The target is an acetyltransferase from Actinomycetes. The site spans one face of a helix, neighbouring strands and a loop near the N-terminus.

Target sequence: MTSQHTTAQHAPAQDLSAGLRPAREGDVGALVTLVQRAYRGEGGWTTEAHLVDGHRTDEAEVRQMLADPAVTLLVLEADEALLGCCYTRRDPADADGIHRAELGLFAVDPSAQSRGIGGRLLEAQAELLREAGVDVLVIQVLQSRPELHAWYERHGFTRTGRSVPFAGNVDWLKVSGLGMDIMERPLQPR

Starting nanobody: QVQLQESGGGLVQPGGSLRLSCAASGFIFGLSGMSWVRQAPGEGREWVSGISADGDSTDYADSVKGRFTIARDNVKNTLYLLMDSLKSDDTAVYYCAKDRSTRINRKSLDFASWGQGTQVTVSS

Backbone model:
Amino acid sequence: MTSQHTTAQHAPAQDLSAGLRPAREGDVGALVTLVQRAYRGEGGWTTEAHLVDGHRTDEAEVRQMLADPAVTLLVLEADEALLGCCYTRRDPADADGIHRAELGLFAVDPSAQSRGIGGRLLEAQAELLREAGVDVLVIQVLQSRPELHAWYERHGFTRTGRSVPFAGNVDWLKVSGLGMDIMERPLQPR
Amino acid sequence: QVQLQESGGGLVQPGGSLRLSCAASGFIFGLSGMSWVRQAPGEGREWVSGISADGDSTDYADSVKGRFTIARDNVKNTLYLLMDSLKSDDTAVYYCAKDRSTRINRKSLDFASWGQGTQVTVSS
């Protein structure tokens, strides 16, 4: 027995899934607010306020996500407030037979950063996708965000070397020529 | 390792009631859809009922509608099946099954994990 320092082994473990759940209709307004604060607010590591104007999403888009069977929209709730969210959308299998899913709307409340919320959301999504047989998780990251690229690399993503044009409303871009880098993370064991 | 442990089965007379429980661990219970599936002696498995991860949607096989109620407690990580008005045709081993997604999937028996089952016997 390793007795002197392990006697509290039966105390309840901290539930790392605490507050994680699927989004629901009642969350729609709060989700739009959370996303706007995270993407268009002055603070937070996901902000795009200096690069893009306008609203990042709206209630109609969120309702479409809730209704789409290929979409899993997760929230993290604590103290009756939404502190983070993200979705994945499963794509049809490519011609190469590889199933991919797109990660998007990844937002953490600026006031709740440094609490591991992003990692918890990402790993929950990765687990669900792995169980569903998805092979690769894909994200598009603004080229002007090297700290986001580094964050995704620490979480198992690799830069593909491919880029696409900015996918949003180009009339809202504050800088010209901004593109998105494509990063991928394998989900299945070899 | 996903663990699903059914309990609450037993012998009951026609018209009687039982409540089945399934204690879950080893995964994020509140993010998985869950189902009850049964297998009568000499038969294949039959999907009985399903519930979405957050509990907002439920669905039932026609053979049990109005008699069975599926429920979940995401705080206690437990799935339930309340069975009323039991008939001899309900005699089966009842399995708790974990879905691969947050939604109900009744079109196949392709579940990620299964419990060991609990026997329900309805005998006149």
């Amino acid at each position: 027995m390793t007795s002197q320092h392990t006697t509290a082994q039966h105390a309840p473990a901290q539930d790392l899934s605490a507050g994680l759940r699927p989004a629901r209709e009642g969350d729609v307004g709060a989700l739009v607010t959370l996303v706007q604060r995270a993407y268009r607010g002055e603070g937070g590591w996901t902000t795009e306020a200096h690069l893009v104007d306008g609203h990042r999403t709206d209630e109609a888009e969120v309702r479409q996500m809730l209704a789409d069977p290929a979409v899993t929209l997760l929230v993290l709730e604590a103290d009756e407030a939404l502190l983070g969210c993200c979705y994945t959308r499963r794509d049809p299998a490519d011609a190469d037979g590889i199933h991919r899913a797109e990660l998007g709307l990844f937002a953490v409340d600026p006031s709740a950063q440094s609490r591991g919320i992003g990692g918890r959301l990402l790993e929950a999504q990765a687990e669900l996708l792995r169980e569903a047989g998805v092979d690769v998780l894909v994200i598009q990251v603004l080229q002007s965000r090297p700290e986001l690229h580094a964050w995704y690399e620490r979480h198992g993503f690799t830069r593909t070397g491919r880029s696409v044009p900015f996918a949003g409303n180009v009339d809202w871009l504050k800088v010209s020529g901004l593109g998105m880098d494509i990063m991928e993370r394998p989900l299945q064991p070899r | 390792q996903v663990q699903l442990q059914e309990s609450g089965g037993g012998l009951v007379q026609p018209g009687g009631s039982l409540r089945l429980s399934c204690a879950a661990s080893g995964f994020i219970f509140g993010l998985s859809g869950m189902s009850w599936v049964r297998q009568a002696p000499g038969e294949g498995r039959e999907w009985v009922s399903g519930i979405s991860a957050d509990g907002d949607s439920t669905d039932y096989a026609d053979s049990v509608k109005g008699r069975f109620t599926i429920a979940r407690d995401n705080v206690k990580n437990t799935l339930y099946l309340l069975m009323d008005s039991l008939k001899s045709d309900d005699t089966a081993v009842y399995y708790c099954a974990k879905d691969r997604s947050t939604r109900i999937n009744r079109k196949s028996l392709d579940f990620a994990s299964w419990g060991q089952g609990t026997q329900v016997t309805v005998s006149s």

All structures and binding changes here are computed predictions, unconfirmed by measurement. Numbering is sequential along each chain rather than by an antibody scheme. Each candidate mutates the incumbent, the best nanobody so far.

## Candidate 1

Does p.Ala53Phe/p.Lys98Tyr/p.Arg100Leu/p.Arg103Phe compromise binding relative to the starting design?

Result: Yes, predicted binding is far weaker. Originally, Lys98 in CDR3 forms a salt bridge with target Glu131, Arg100 hydrogen-bonds to that residue's backbone, and Arg103 to the backbones of target Leu66, Asp68 and Val71. Ala53 in CDR2 grazes target Pro22. No reliable pose emerges, perhaps because the polar links are lost, but no single mutation can be blamed.

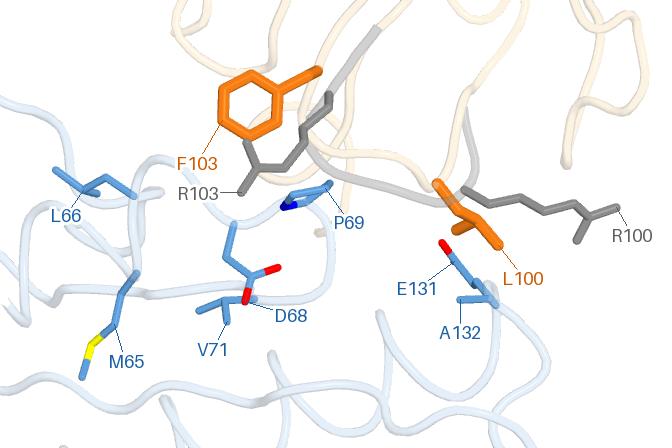
Mutations p.Arg103Phe/p.Arg100Leu are overlaid on the earlier pose, with old side chains gray, new ones orange, and target residues, including Asp68 and Glu131, blue. In every panel, a dashed line is a polar contact in that particular model; the text counts only contacts that most of the models share.

## Candidate 2

Is p.Asp56Ser/p.Asp99Ser/p.Lys107Arg/p.Phe111Pro affinity-enhancing, affinity-reducing or affinity-neutral?

Result: Affinity-reducing, as modelled. Asp56 in CDR2 and Asp99 in CDR3 only brush target Arg24 and Glu131, respectively, while Lys107 and Phe111 make no lasting contact. The candidate's placement is uncertain, and these sparse contacts do not explain the loss.

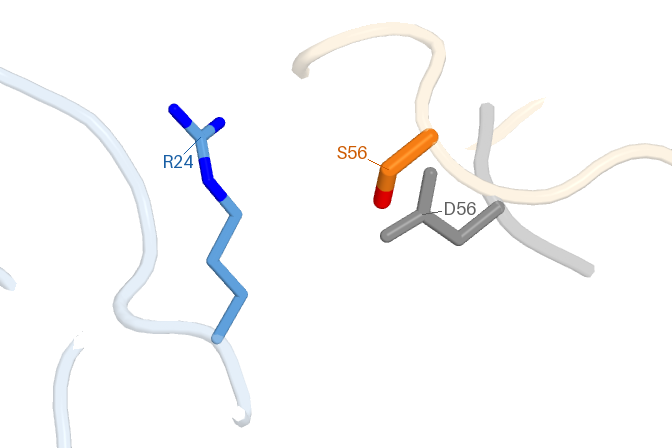
Mutation p.Asp56Ser is shown with target Arg24.

## Candidate 3

What's the binding verdict on p.Leu31Asp?

Result: Unfavorable, with far weaker predicted binding. Leu31 in CDR1 nestles against target Arg21, Pro22, Leu74 and Leu128. Aspartate yields no dependable pose, probably because burying a charge in this largely nonpolar patch is costly.

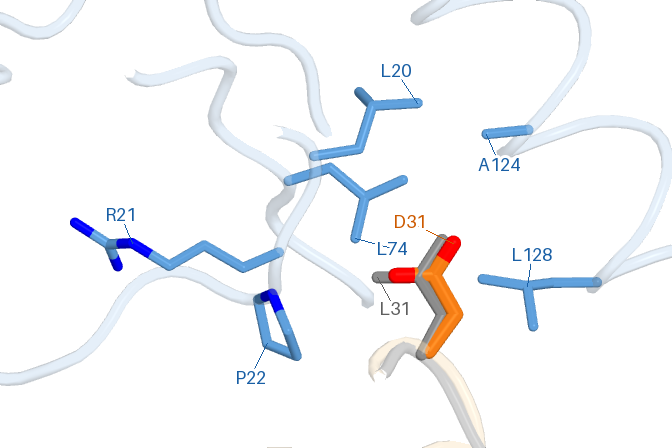
Mutation p.Leu31Asp is overlaid on the earlier pose beside target Pro22, Leu74 and Leu128.

## Candidate 4

Does p.Leu31Glu compromise binding relative to the incumbent?

Result: Yes, severely, in the prediction. Leucine's packing again gives way to an unresolved pose. Glutamate reaches one carbon farther than aspartate but presumably suits the target's nonpolar patch just as poorly.

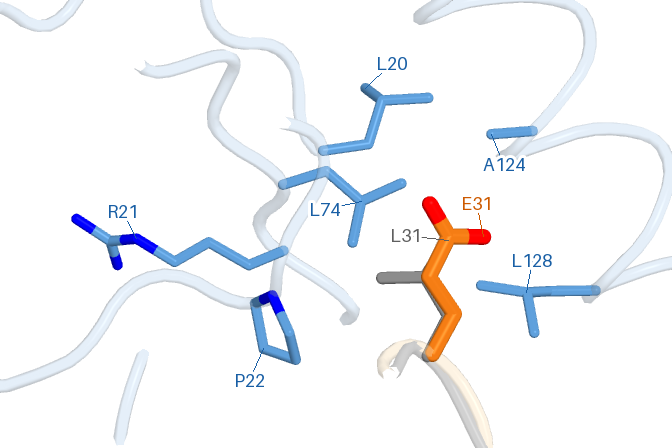
Mutation p.Leu31Glu is overlaid on the earlier pose beside target Pro22, Leu74 and Leu128.

## Candidate 5

Does p.Gly30Ser/p.Ala53His/p.Asp56Glu/p.Arg100Tyr enhance, reduce or preserve affinity?

Result: It greatly reduces predicted affinity. In the incumbent, Gly30 and Ala53 skim target Pro22, Asp56 skims target Arg24, and Arg100 bonds to the backbone of target Glu131. The candidate cannot be placed reliably. Losing the arginine may contribute, though the four effects cannot be separated.

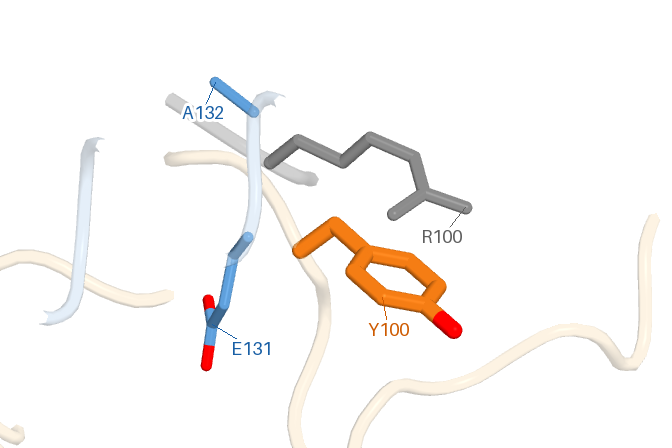
Mutation p.Arg100Tyr is shown with target Glu131 and Ala132.

## Candidate 6

What's the binding verdict on p.Ser101Thr?

Result: Indifferent, with no real change predicted. Neither serine nor threonine at this CDR3 position holds a steady contact with the target, so the extra methyl group appears to add nothing.

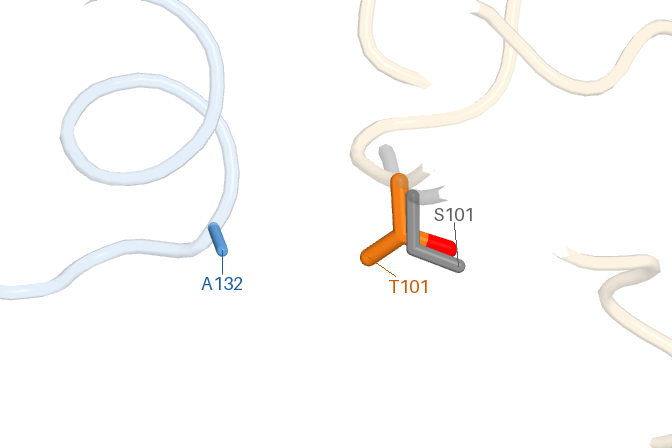
Mutation p.Ser101Thr is shown with target Ala132.

## Candidate 7

Does p.Ile28Val compromise binding?

Result: No, it is predicted to match the incumbent. Ile28 in CDR1 rests against target Ser17 and Ala124, whereas the shorter valine reaches only Ser17. The lost contact apparently matters little, and isoleucine stays.

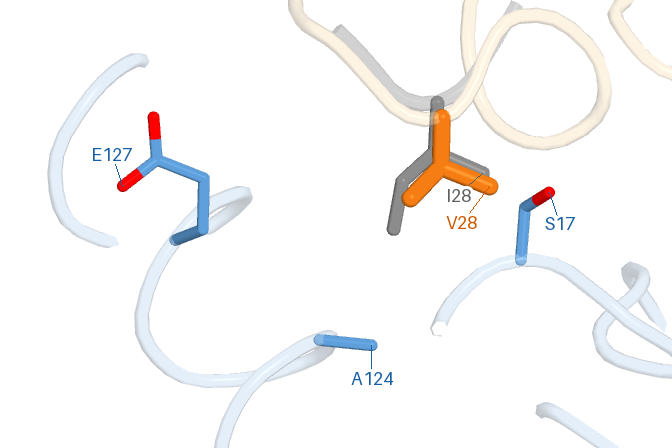
Mutation p.Ile28Val is shown with target Ser17, Ala124 and Glu127.

## Candidate 8

Is p.Arg100Asp affinity-enhancing, affinity-reducing or affinity-neutral?

Result: Strongly affinity-reducing, as computed. Arginine's hydrogen bond to the backbone of target Glu131 is removed, and no convincing pose remains. Aspartate may also repel that glutamate. All three candidates lacking Arg100 fare badly, suggesting that a positive side chain suits this spot.

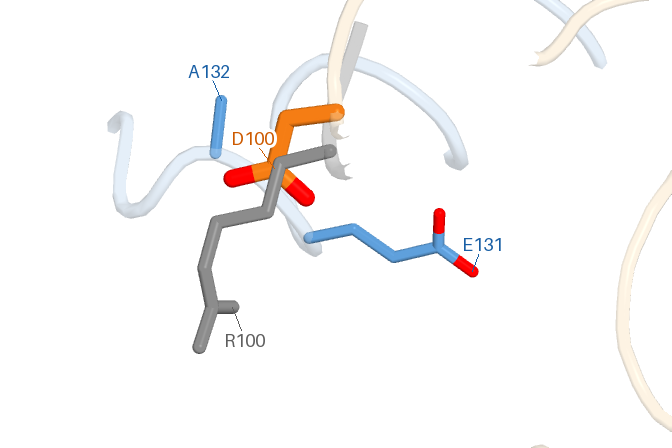
Mutation p.Arg100Asp is shown with target Glu131 and Ala132.

## Candidate 9

What's the binding verdict on p.Ile28Phe/p.Gly30Ser/p.Asp99Ser/p.Thr102Leu?

Result: Favorable, with stronger predicted binding, and all four mutations enter the incumbent. Where isoleucine meets target Ser17 and Ala124, the larger Phe28 ring lies against Leu16, Leu20, Glu123, Ala124 and Glu127. Ser30 replaces glycine's glancing contact with hydrogen bonds to the backbones of target Ser17 and Leu20.

In CDR3, Ser99 still only brushes target Glu131, Leu102 keeps threonine's packing against target Pro22, and Arg100 loses its hydrogen bond. The new CDR1 contacts plausibly drive the gain, but no mutation is isolated.

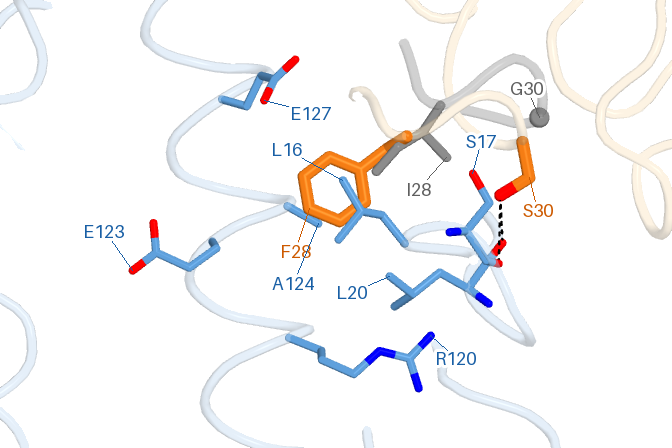
Mutations p.Ile28Phe/p.Gly30Ser are shown with target Leu16, Ser17, Leu20, Ala124 and Glu127.

## Candidate 10

Does p.Lys98Arg compromise binding relative to the incumbent?

Result: No, predicted binding is about equal. Lysine pairs with target Glu131, while arginine bridges both Glu127 and Glu131, and binder Arg100 gains a salt bridge to Glu131. The cost of stripping water from these charges may offset the extra pairing. Lysine stays.

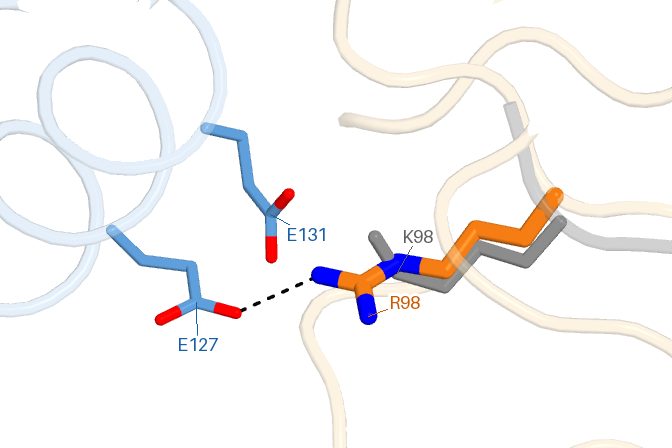
Mutation p.Lys98Arg is shown with target Glu127 and Glu131.

## Candidate 11

Does p.Leu102Lys enhance, reduce or preserve affinity?

Result: It sharply reduces modelled affinity. Leu102, like threonine before it, leans on target Pro22, whereas lysine leaves the pose uncertain. The nonpolar proline ring probably favors an uncharged neighbour.

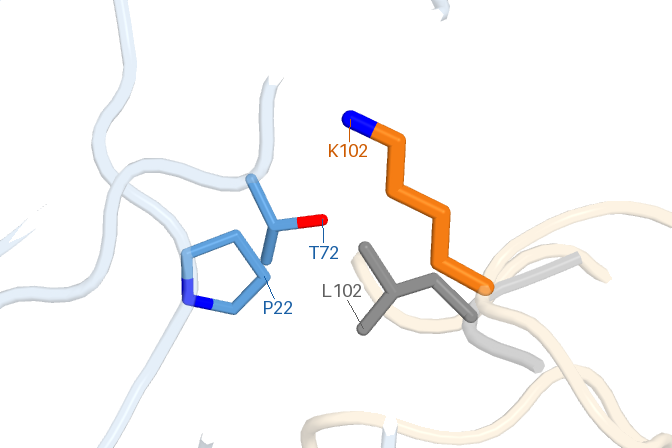
Mutation p.Leu102Lys is shown with target Pro22 and Thr72.

## Candidate 12

What's the binding verdict on p.Ser30Tyr?

Result: Unfavorable, with much weaker binding expected. Ser30 hydrogen-bonds to the target backbone at Ser17 and Leu20, and tyrosine gives no trustworthy pose. It also carries a hydroxyl, but its ring is probably too large for a space that accepts glycine or serine.

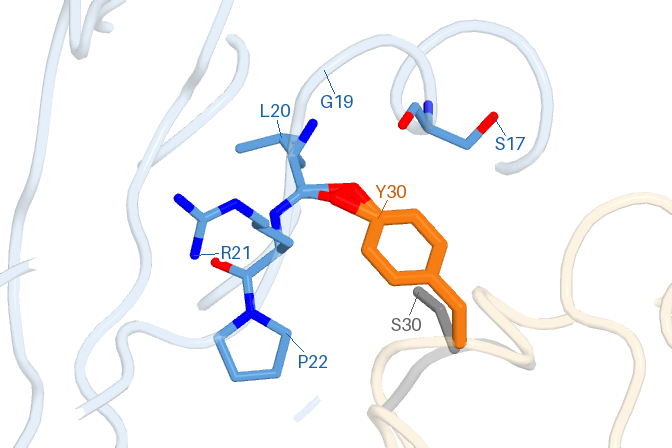
Mutation p.Ser30Tyr is shown with target Ser17, Leu20 and Pro22.

## Candidate 13

Does p.Gly26Phe compromise binding?

Result: Yes, predicted binding falls steeply. Gly26 in CDR1 hardly meets target Leu16, and the candidate has no settled pose. That faint contact cannot explain the loss, though the loop may need glycine's small size or backbone freedom.

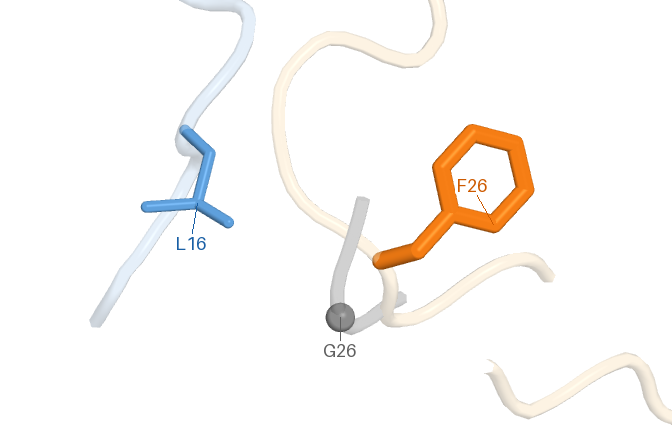
Mutation p.Gly26Phe is overlaid on the earlier pose beside target Leu16.

## Candidate 14

Is p.Phe27Met affinity-enhancing, affinity-reducing or affinity-neutral?

Result: Affinity-enhancing in the prediction, so it joins the incumbent. Phe27 in CDR1 lightly touches target Leu16, Ser17 and Glu127, and the more flexible methionine grazes only the first two. The contacts do not account for the gain.

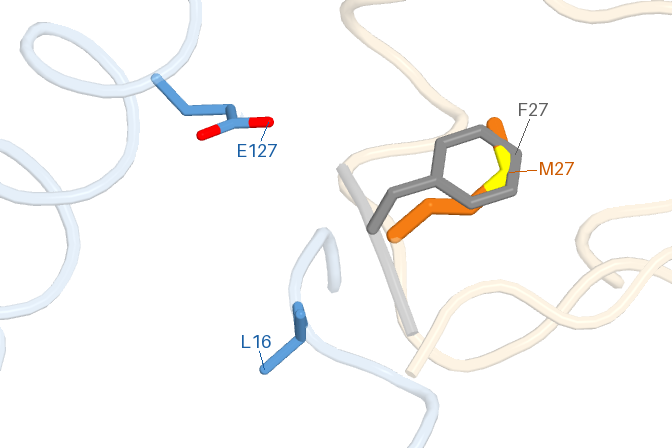
Mutation p.Phe27Met is shown with target Leu16 and Glu127.

## Candidate 15

What's the binding verdict on p.Leu31Trp?

Result: Unfavorable, with far weaker computed binding. Leu31 now sits among target Leu20, Arg21, Pro22, Leu74 and Leu128, and bulky tryptophan yields no reliable pose. Together with the acidic replacements, this suggests that the patch selects for both size and nonpolar character.

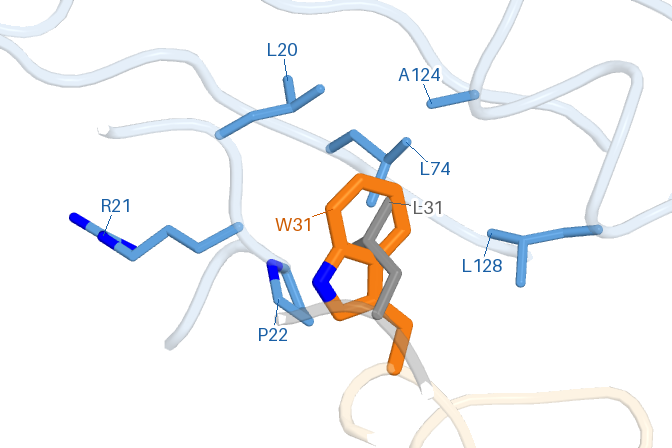
Mutation p.Leu31Trp is overlaid on the earlier pose beside target Pro22, Leu74 and Leu128.

## Candidate 16

Does p.Ala112Leu compromise binding?

Result: Yes, it weakens predicted binding. Ala112 in CDR3 scarcely reaches target Glu131, while leucine presses against it. Added nonpolar bulk may crowd this charged residue or shield it from water.

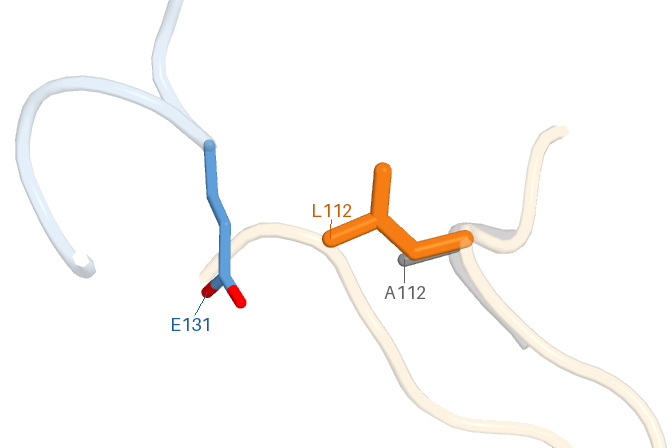
Mutation p.Ala112Leu is shown with target Glu131.

## Candidate 17

Does p.Ser101Gly enhance, reduce or preserve affinity?

Result: It enhances predicted affinity and is kept. Ser101 has no stable target contact, but the Gly101 backbone hydrogen-bonds to target Glu131. Glycine may let CDR3 adopt a shape less accessible to serine or threonine.

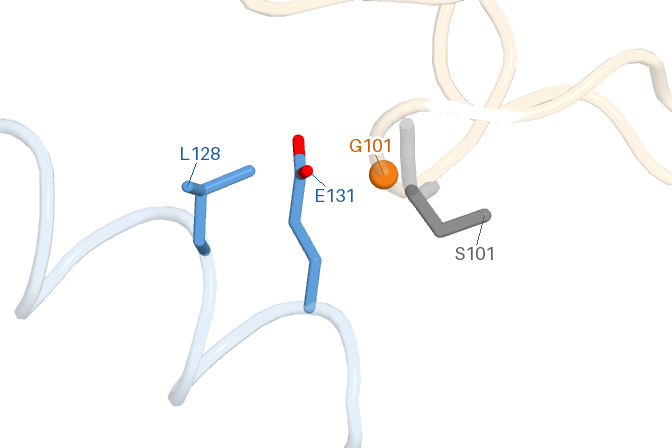
Mutation p.Ser101Gly is shown with target Leu128 and Glu131.

## The final design

The overall best is candidate 17, carrying p.Phe27Met/p.Ile28Phe/p.Gly30Ser/p.Asp99Ser/p.Ser101Gly/p.Thr102Leu. It is predicted to bind far better than the start, with a confidently modelled interface.

Final sequence: QVQLQESGGGLVQPGGSLRLSCAASGMFFSLSGMSWVRQAPGEGREWVSGISADGDSTDYADSVKGRFTIARDNVKNTLYLLMDSLKSDDTAVYYCAKSRGLRINRKSLDFASWGQGTQVTVSS

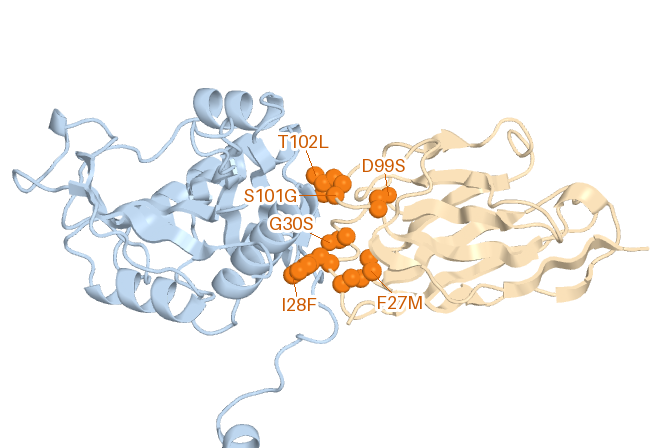
The final complex shows the target in pale blue and the binder in pale orange, with side chains that differ from the start as orange spheres.

## What this target wants

In CDR1, the predictions favor a medium-sized nonpolar residue, Leu31, against the target patch around Pro22, Leu74 and Leu128. They also favor a combination that includes aromatic Phe28 against the target helix and small, polar Ser30 bonding to the target backbone. The binder's Phe29 backbone and framework Asn77 add hydrogen bonds to target Ser17, with Asn77 also reaching target Asp15.

In CDR3, they favor positive Lys98 (arginine serves equally), Arg100 and flexible Gly101 around target Glu131, with uncharged Leu102 against target Pro22. At the margins, they prefer Gly26 and Met27 in the binder.

The predictions argue against acids at binder positions 31 and 100, lysine at 102, large rings at 26, 30 and 31, and leucine at 112. Extra contacts alone do not guarantee stronger predicted binding.